# Designing a nanobody against a DUF4258 domain-containing protein

The target, a DUF4258 domain-containing protein: MQRVRVTRNARKHRVSKHRIVAAMRHCGVPVIQEDGSLYYQGRDTSGRLTEVVAVEADDGDLIITHAMPKEWKR

The starting nanobody, numbered sequentially along the chain: QVQLVETGGGLVQTGGSLRLSCKASGRSILGYAMGWFRQAPGKERDFVAKIGVTGRAITYADSVKGRFTISRDNASNMVYLLMNNLKPEDTAVYYCAAVHDLNVGSVRPEDWEYWGQGTQVTVSS

Folding the sequences together gives this model.
């Protein structure tokens, strides 16, 4: 089973690992960014839209480098 | 509701090569880890190879390491298995499989969500 690992920088917006995983599960198709990272946007367990950035490690783990609730705009 | 269809199987002599293809439809494979499994008659479905969503996390069964290469082309929604230096022991039905990327890392067939119908590979002496 793949593991999700959350970096210290990713914790600065205080989004728990549980909420991060929920947002990733609720994201439709993630985006592979120019630097090779994965960008997710999905609703967490409370329904709040959350963006997550991950790097896929060589062992298949997803290393979360950024996680932040998004403000809803129009 | 990913549909997977394998092609490229056939009969090949020992030492030969084949490239299997797996075309996905219904959804992009951009959220999925992809894998190949195989099943010989009377045996359980065995892990062959898996590849993570970005193509970085690649794992092979020990029995195929150095001979087989898994790859993916996310733009064309395709997964491949290049099989070199084939042996009679490689004779099996080969299956393409997919699982959401949060579940990558399993060699167990029961942890995979979507499966193709399989393509026969037969390696003769």
């Amino acid at each position: 089973m793949q593991r999700v690992r959350v970096t210290r920088n990713a914790r600065k917006h205080r989004v728990s690992k549980h909420r991060i995983v929920a947002a990733m599960r609720h994201c439709g198709v993630p985006v592979i960014q120019e630097d090779g990272s994965l960008y997710y946007q999905g609703r967490d367990t409370s329904g709040r839209l959350t963006e997550v950035v991950a790097v896929e490690a060589d062992d298949g783990d997803l290393i979360i480098t950024h996680a932040m609730p998004k403000e809803w705009k129009r | 509701q990913v549909q997977l269809v394998e092609t490229g199987g056939g009969l090949v002599q020992t030492g030969g090569s084949l490239r299997l293809s797996c075309k996905a439809s219904g959804r992009s494979i951009l959220g999925y880890a992809m894998g190949w499994f195989r099943q010989a008659p009377g045996k359980e479905r065995d892990f062959v190879a898996k590849i993570g969503v970005t193509g970085r996390a690649i794992t092979y069964a020990d029995s195929v390491k150095g001979r087989f290469t898994i790859s993916r082309d996310n733009a064309s929604n395709m997964v491949y298995l290049l099989m070199n230096n084939l042996k009679p022991e490689d004779t099996a039905v080969y299956y393409c499989a997919a699982v959401h990327d949060l579940n990558v890392g399993s060699v167990r067939p029961e942890d995979w969500e979507y499966w193709g119908q399989g393509t026969q590979v037969t390696v003769s002496s």

Nothing here was measured; all structures and outcomes are computer predictions.

## 1. G31Y and T54M

Binder Gly31, in CDR1, grazes target Pro30, while Thr54, in CDR2, packs against target Leu38 and Glu56 and hydrogen-bonds to the latter. Is the G31Y/T54M variant predicted to be affinity-enhancing, affinity-reducing or neutral?

Strongly affinity-reducing, so the starting design remains the incumbent. No reliable pose emerges. Losing threonine's hydroxyl or adding a bulky ring could each be responsible.

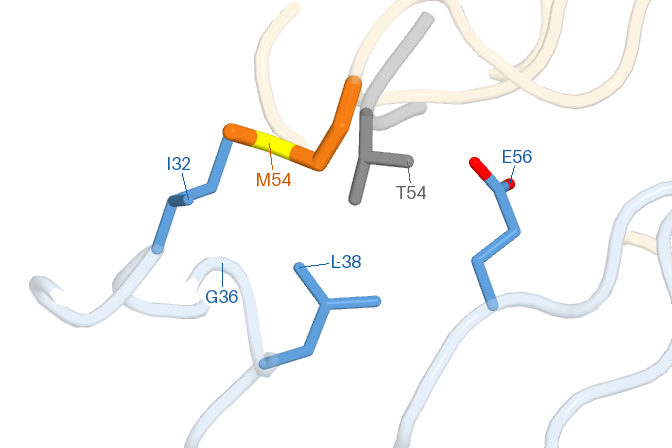
T54M, overlaid on the earlier pose near target Leu38 and Glu56, with the old side chain gray, the new one orange and target residues blue. Throughout, dashed lines are the polar contacts of just the one model drawn; only those that persist from model to model count as bonds in the text.

## 2. A57N and N103P

Binder Ala57, in CDR2, skims the target from Glu56 to Gly60, and Asn103, in CDR3, brushes target Gln2. Would the A57N/N103P variant be preferred over the incumbent?

No, the incumbent is predicted to bind far better. The variant cannot be placed with confidence. Proline may distort CDR3, though the asparagine could also contribute.

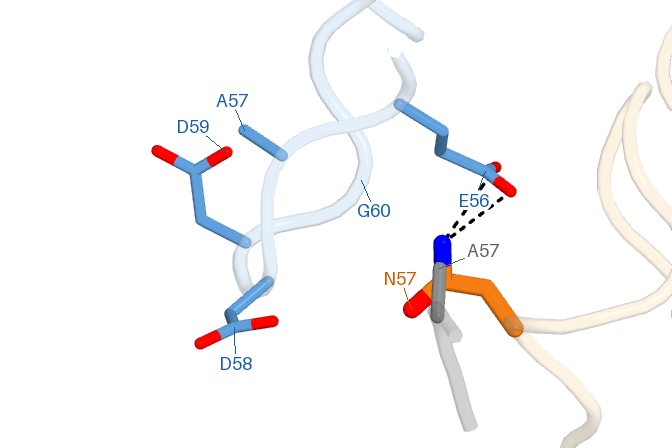
A57N beside target residues Glu56 through Gly60.

## 3. N103T and S106E

Binder Asn103 lies lightly against target Gln2, and Ser106, also in CDR3, has no lasting contact. Should the N103T/S106E variant bind worse than the incumbent?

Yes, it is predicted to bind far worse. No dependable pose results, and the sparse original contacts do not explain why.

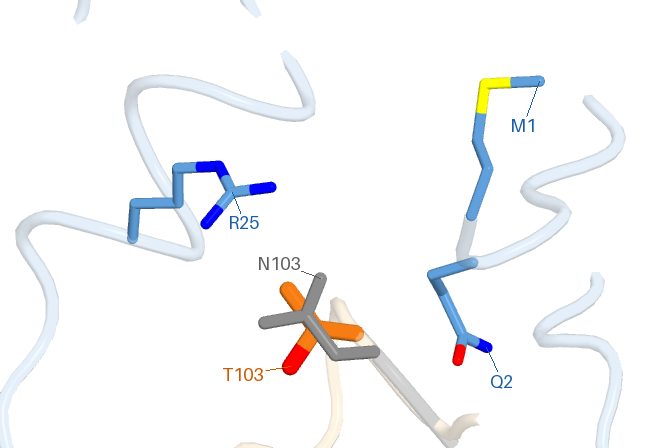
N103T with target Met1, Gln2 and Arg25.

## 4. L102N and V104R

In CDR3, binder Leu102 rests against Met24 and Arg25 of a target helix, and its backbone hydrogen-bonds to target Gln2. Binder Val104 packs against that same glutamine. Does L102N with V104R improve predicted binding?

No, it makes it much worse, leaving the pose uncertain. Both mutations replace hydrophobic side chains with polar ones, which probably sacrifices packing.

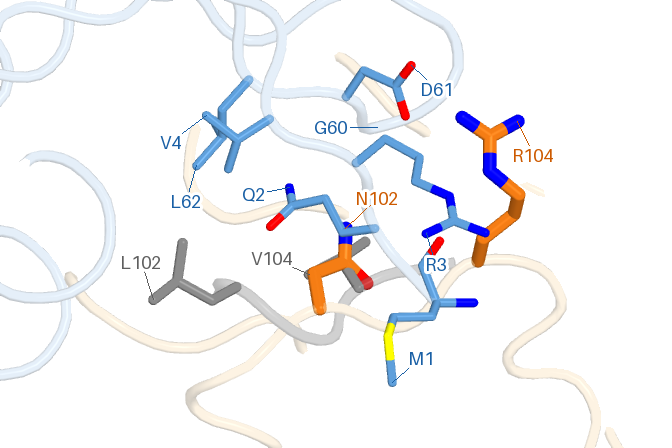
L102N and V104R, overlaid on the earlier pose near target Met1 to Val4 and Gly60 to Leu62.

## 5. H100Y and L102N

Binder His100, in CDR3, only brushes target Met24 and Arg25, where Leu102 packs. If the binder carried H100Y and L102N, would its predicted binding get stronger?

No, it would weaken sharply, with no trustworthy pose. Both designs containing L102N fare badly, suggesting that the helix favors a hydrophobic partner, although neither isolates that mutation.

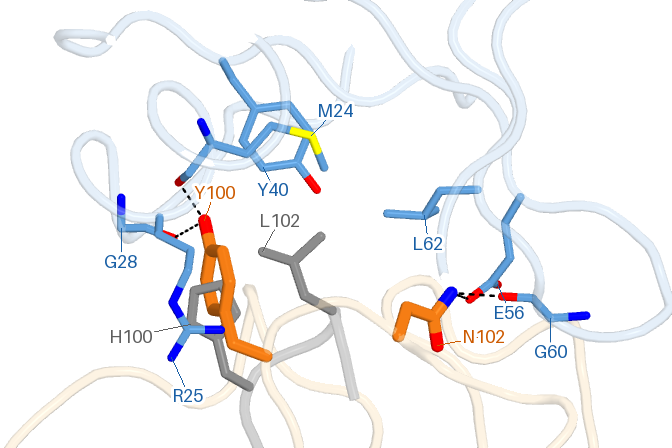
L102N and H100Y with target residues including Met24, Arg25 and Tyr40.

## 6. N103D

Binder Asn103 has just its glancing contact with target Gln2. Would you expect N103D to help the binder engage the target?

Yes, it is predicted to help, and this design becomes the incumbent. Asp103 forms a salt bridge with target Arg25, and binder Ser28 gains packing against target Val29. Aspartate is nearly the same shape as asparagine, so the benefit probably comes from adding a complementary charge without extra bulk.

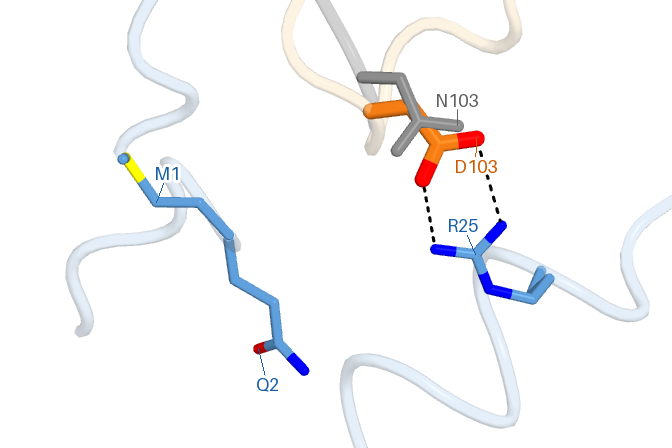
N103D with target Met1, Gln2 and Arg25.

## 7. D103R and V104P

Binder Asp103 pairs with target Arg25, and Val104 now packs against target Met1 and Arg3. Is the D103R/V104P variant predicted to raise affinity, lower it or leave it unchanged?

It is predicted to lower it greatly, and no convincing pose appears. Arginine would face a like charge, while proline restricts the backbone and removes its hydrogen-bond donor. Either could be damaging.

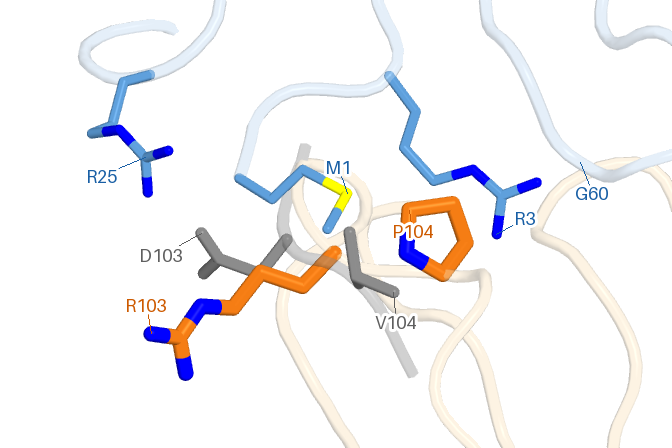
V104P and D103R, overlaid on the earlier pose near target Met1, Arg3 and Arg25.

## 8. T54I

Binder Thr54 packs against Leu38 and Glu56 on the target's strands, bonding to Glu56 through both backbone and side chain. Would the T54I variant be preferred over the incumbent?

No, the incumbent is predicted to bind better. Ile54 keeps the packing and reaches target Ile32, but loses both hydrogen bonds. The backbones of binder Arg56 and Ala57 bond to Glu56 instead. These gains apparently cannot replace what threonine provides.

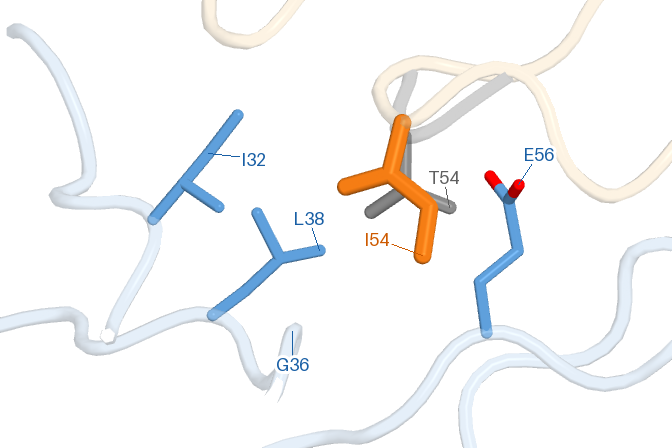
T54I among target Ile32, Gly36, Leu38 and Glu56.

## 9. G55F

Binder Gly55, in CDR2, makes only faint contact with target Glu56. Should the G55F variant bind worse than the incumbent?

Yes, much worse in the prediction, which gives no reliable pose. The loop may need glycine's backbone flexibility, or there may be no room for a ring.

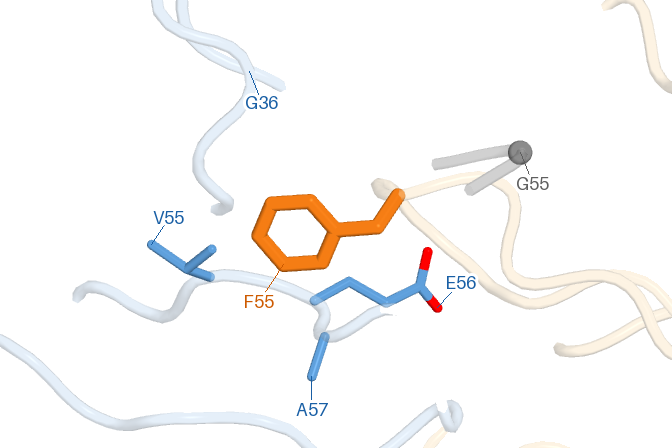
G55F, overlaid on the earlier pose near target Gly36, Val55, Glu56 and Ala57.

## 10. S28T and L102F

Binder Ser28, in CDR1, sits against target Val29, and Leu102 against target Met24 and Arg25. Does S28T with L102F improve predicted binding?

No, it makes it far worse. Thr28 retains its contact, and Phe102 keeps leucine's partners while adding target Val21, but binder Val104 loses target Arg3. The larger ring may displace CDR3, though these modest changes do not explain so large a drop.

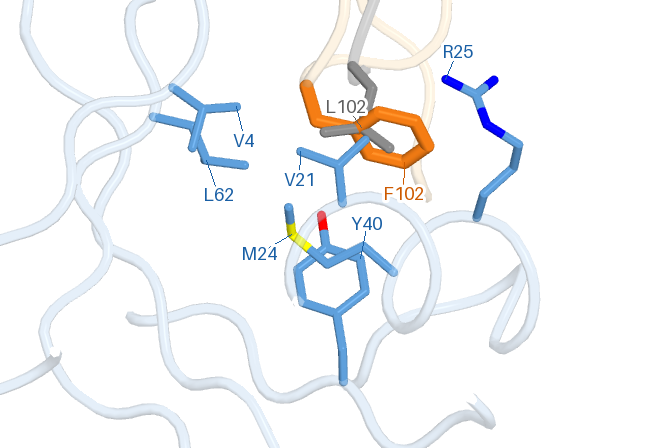
L102F with target residues including Val21, Met24 and Arg25.

## 11. D101H and G105K

In CDR3, binder Asp101 hydrogen-bonds to target Tyr40, while Gly105 has no persistent contact. If the binder carried D101H and G105K, would its predicted binding get stronger?

Yes, it would, making this design the incumbent. His101 keeps the hydrogen bond and packs against target Tyr40 and Leu62, while Lys105 merely grazes target Met1. Binder Arg56 bonds to the backbone of target Glu56, and binder Val104 trades packing against target Arg3 for a backbone-to-backbone bond with Gln2. Histidine's ability to both bond and pack is a plausible reason, but the two mutations are not tested separately.

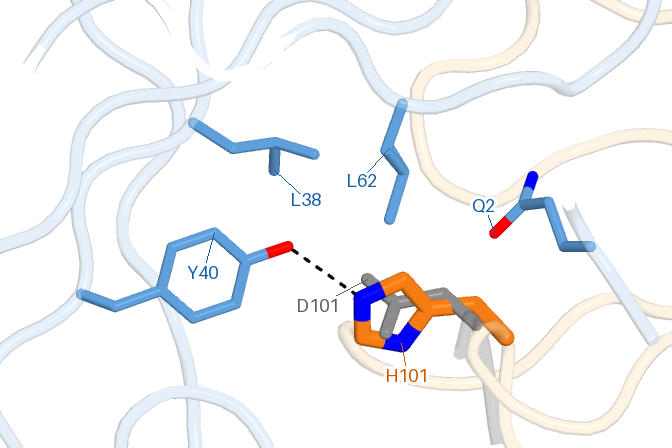
D101H with target Gln2, Leu38, Tyr40 and Leu62.

## 12. T54Q

Binder Thr54 still packs against target Leu38 and hydrogen-bonds to Glu56. Would you expect T54Q to help the binder engage the target?

No, it is predicted to hinder engagement. Gln54 retains the packing and backbone bond, but its side chain bonds to the backbone of target Gly36 and Glu56 instead of the glutamate side chain. Binder Arg56 and Leu102 also gain backbone bonds. As with isoleucine, the result suggests that threonine's short, precisely placed hydroxyl matters more than added contacts.

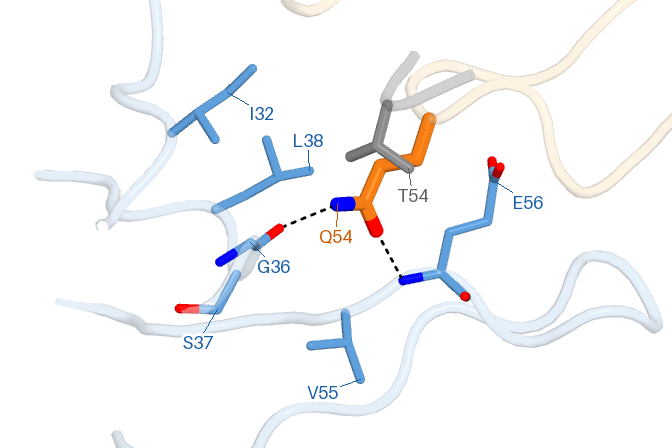
T54Q near target Gly36, Leu38 and Glu56.

## 13. A57V and L102R

Binder Ala57 skims the target between Glu56 and Gly60, and Leu102 packs against target Met24 and Arg25. Is the A57V/L102R variant predicted to be affinity-enhancing, affinity-reducing or neutral?

Strongly affinity-reducing, with no well-defined pose. Arg102 would bring positive charge beside target Arg25, and valine might crowd CDR2. Their effects cannot be separated.

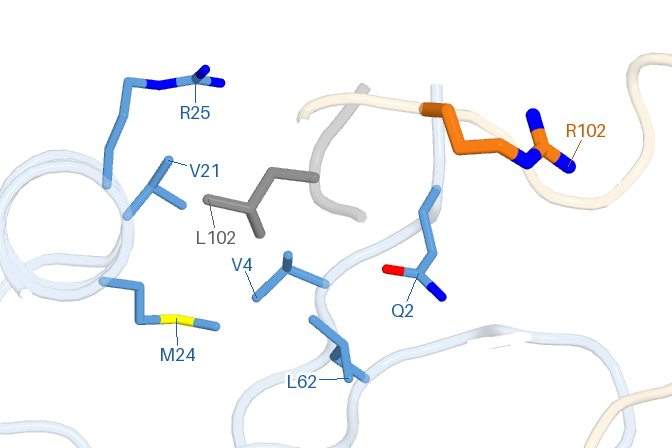
L102R, overlaid on the earlier pose near target Val21, Met24 and Arg25.

## 14. G52A and H100V

Binder Gly52, in CDR2, brushes target Glu56, and His100 brushes target Arg25. Would the G52A/H100V variant be preferred over the incumbent?

No, the incumbent is predicted to bind far better. Ala52 packs against target Gly60 and Val100 against Met24 and Arg25, but the binder shifts. Its Arg27 picks up target Arg25, His26 and Cys27, while its Thr54 loses target Leu38 and its His101 loses Tyr40. The new contacts seem to come at the expense of more valuable ones.

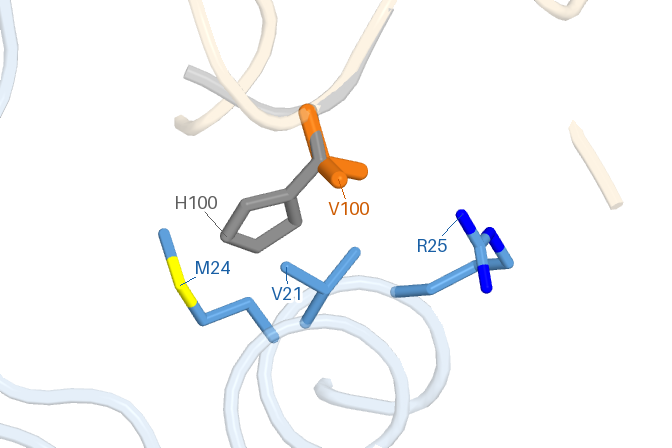
H100V near target Val21, Met24 and Arg25, with the old binder overlaid on the new pose.

## 15. T54Y and I58L

Binder Thr54 holds target Leu38 and Glu56, while Ile58, also in CDR2, grazes target Asp58. Should the T54Y/I58L variant bind worse than the incumbent?

Yes, it is predicted to bind much worse. Tyr54 spreads across target Gly36, Ser37, Leu38, Val55 and Glu56, bonding to the backbone of Gly36, Leu38 and Ala54. However, the bonds from binder positions 54 and 56 to Glu56 disappear, and Leu58 makes no stable contact. Losing threonine is again a likely cause, though I58L may contribute.

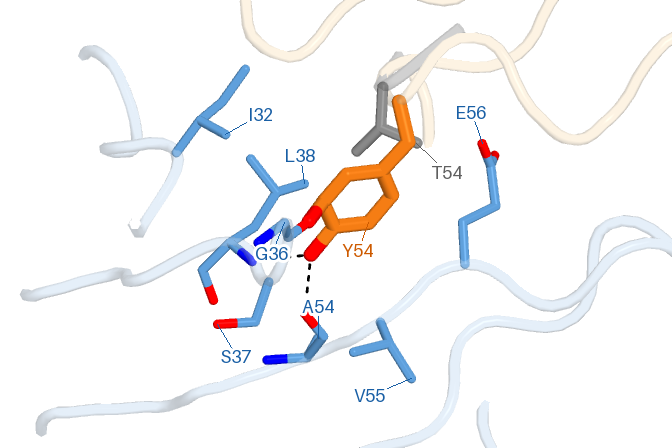
T54Y near target Gly36 to Leu38 and Ala54 to Glu56.

## 16. L30A and G31M

In CDR1, binder Leu30 packs against target Val29, Pro30 and Ile32, while Gly31 just reaches Pro30. Does L30A with G31M improve predicted binding?

Yes, and this design becomes the incumbent. Ala30 only brushes Val29 and Pro30, while Met31 packs against target Gly28 and Val29. Binder Ala57 gains packing against target Glu56, and target Gln2 gains a bond from the His101 backbone and packing from Val104. Moving hydrophobic bulk along CDR1 may seat all three loops better, though neither mutation alone can be credited.

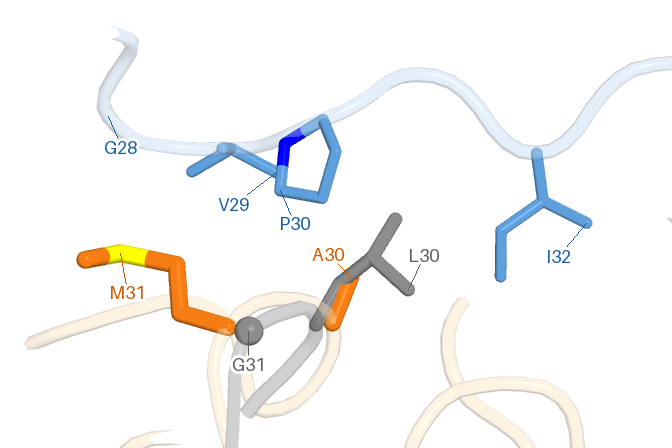
L30A and G31M with target Gly28, Val29, Pro30 and Ile32.

## What this target wants from a binder

The best design carries L30A, G31M, D101H, N103D and G105K. It has a confidently modelled interface and is predicted to bind far better than the starting nanobody.

Its sequence: QVQLVETGGGLVQTGGSLRLSCKASGRSIAMYAMGWFRQAPGKERDFVAKIGVTGRAITYADSVKGRFTISRDNASNMVYLLMNNLKPEDTAVYYCAAVHHLDVKSVRPEDWEYWGQGTQVTVSS

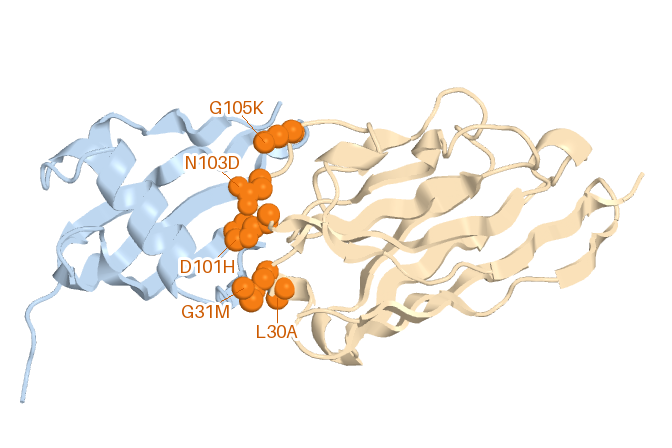
The final complex, with the target pale blue, the binder pale orange and side chains that differ from the start as orange spheres.

In CDR3, the predictions favor an acidic residue at binder position 103 to pair with target Arg25, the only gain traced to a single mutation. Around it, they favor histidine at 101 to bond and pack with target Tyr40, leucine at 102 against the Met24 and Arg25 helix, and valine at 104 against Gln2.

In CDR2, they favor threonine at 54 and glycine at 55. Binder Val53 and Thr54 pack against target Leu38 and hydrogen-bond to Glu56, while binder Arg56 bonds to the Glu56 backbone and forms a salt bridge with target Asp58. In CDR1, they favor a small residue at 30 together with methionine at 31, which joins Ser28 against target Val29.

The predictions argue against larger side chains at 54 and a ring at 55. Less certainly, since these mutations come only in pairs, they discourage replacing Leu102, putting proline in CDR3 and placing positive charge near target Arg25. Extra contacts do not appear to pay when they cost the hold on target Glu56 or Tyr40.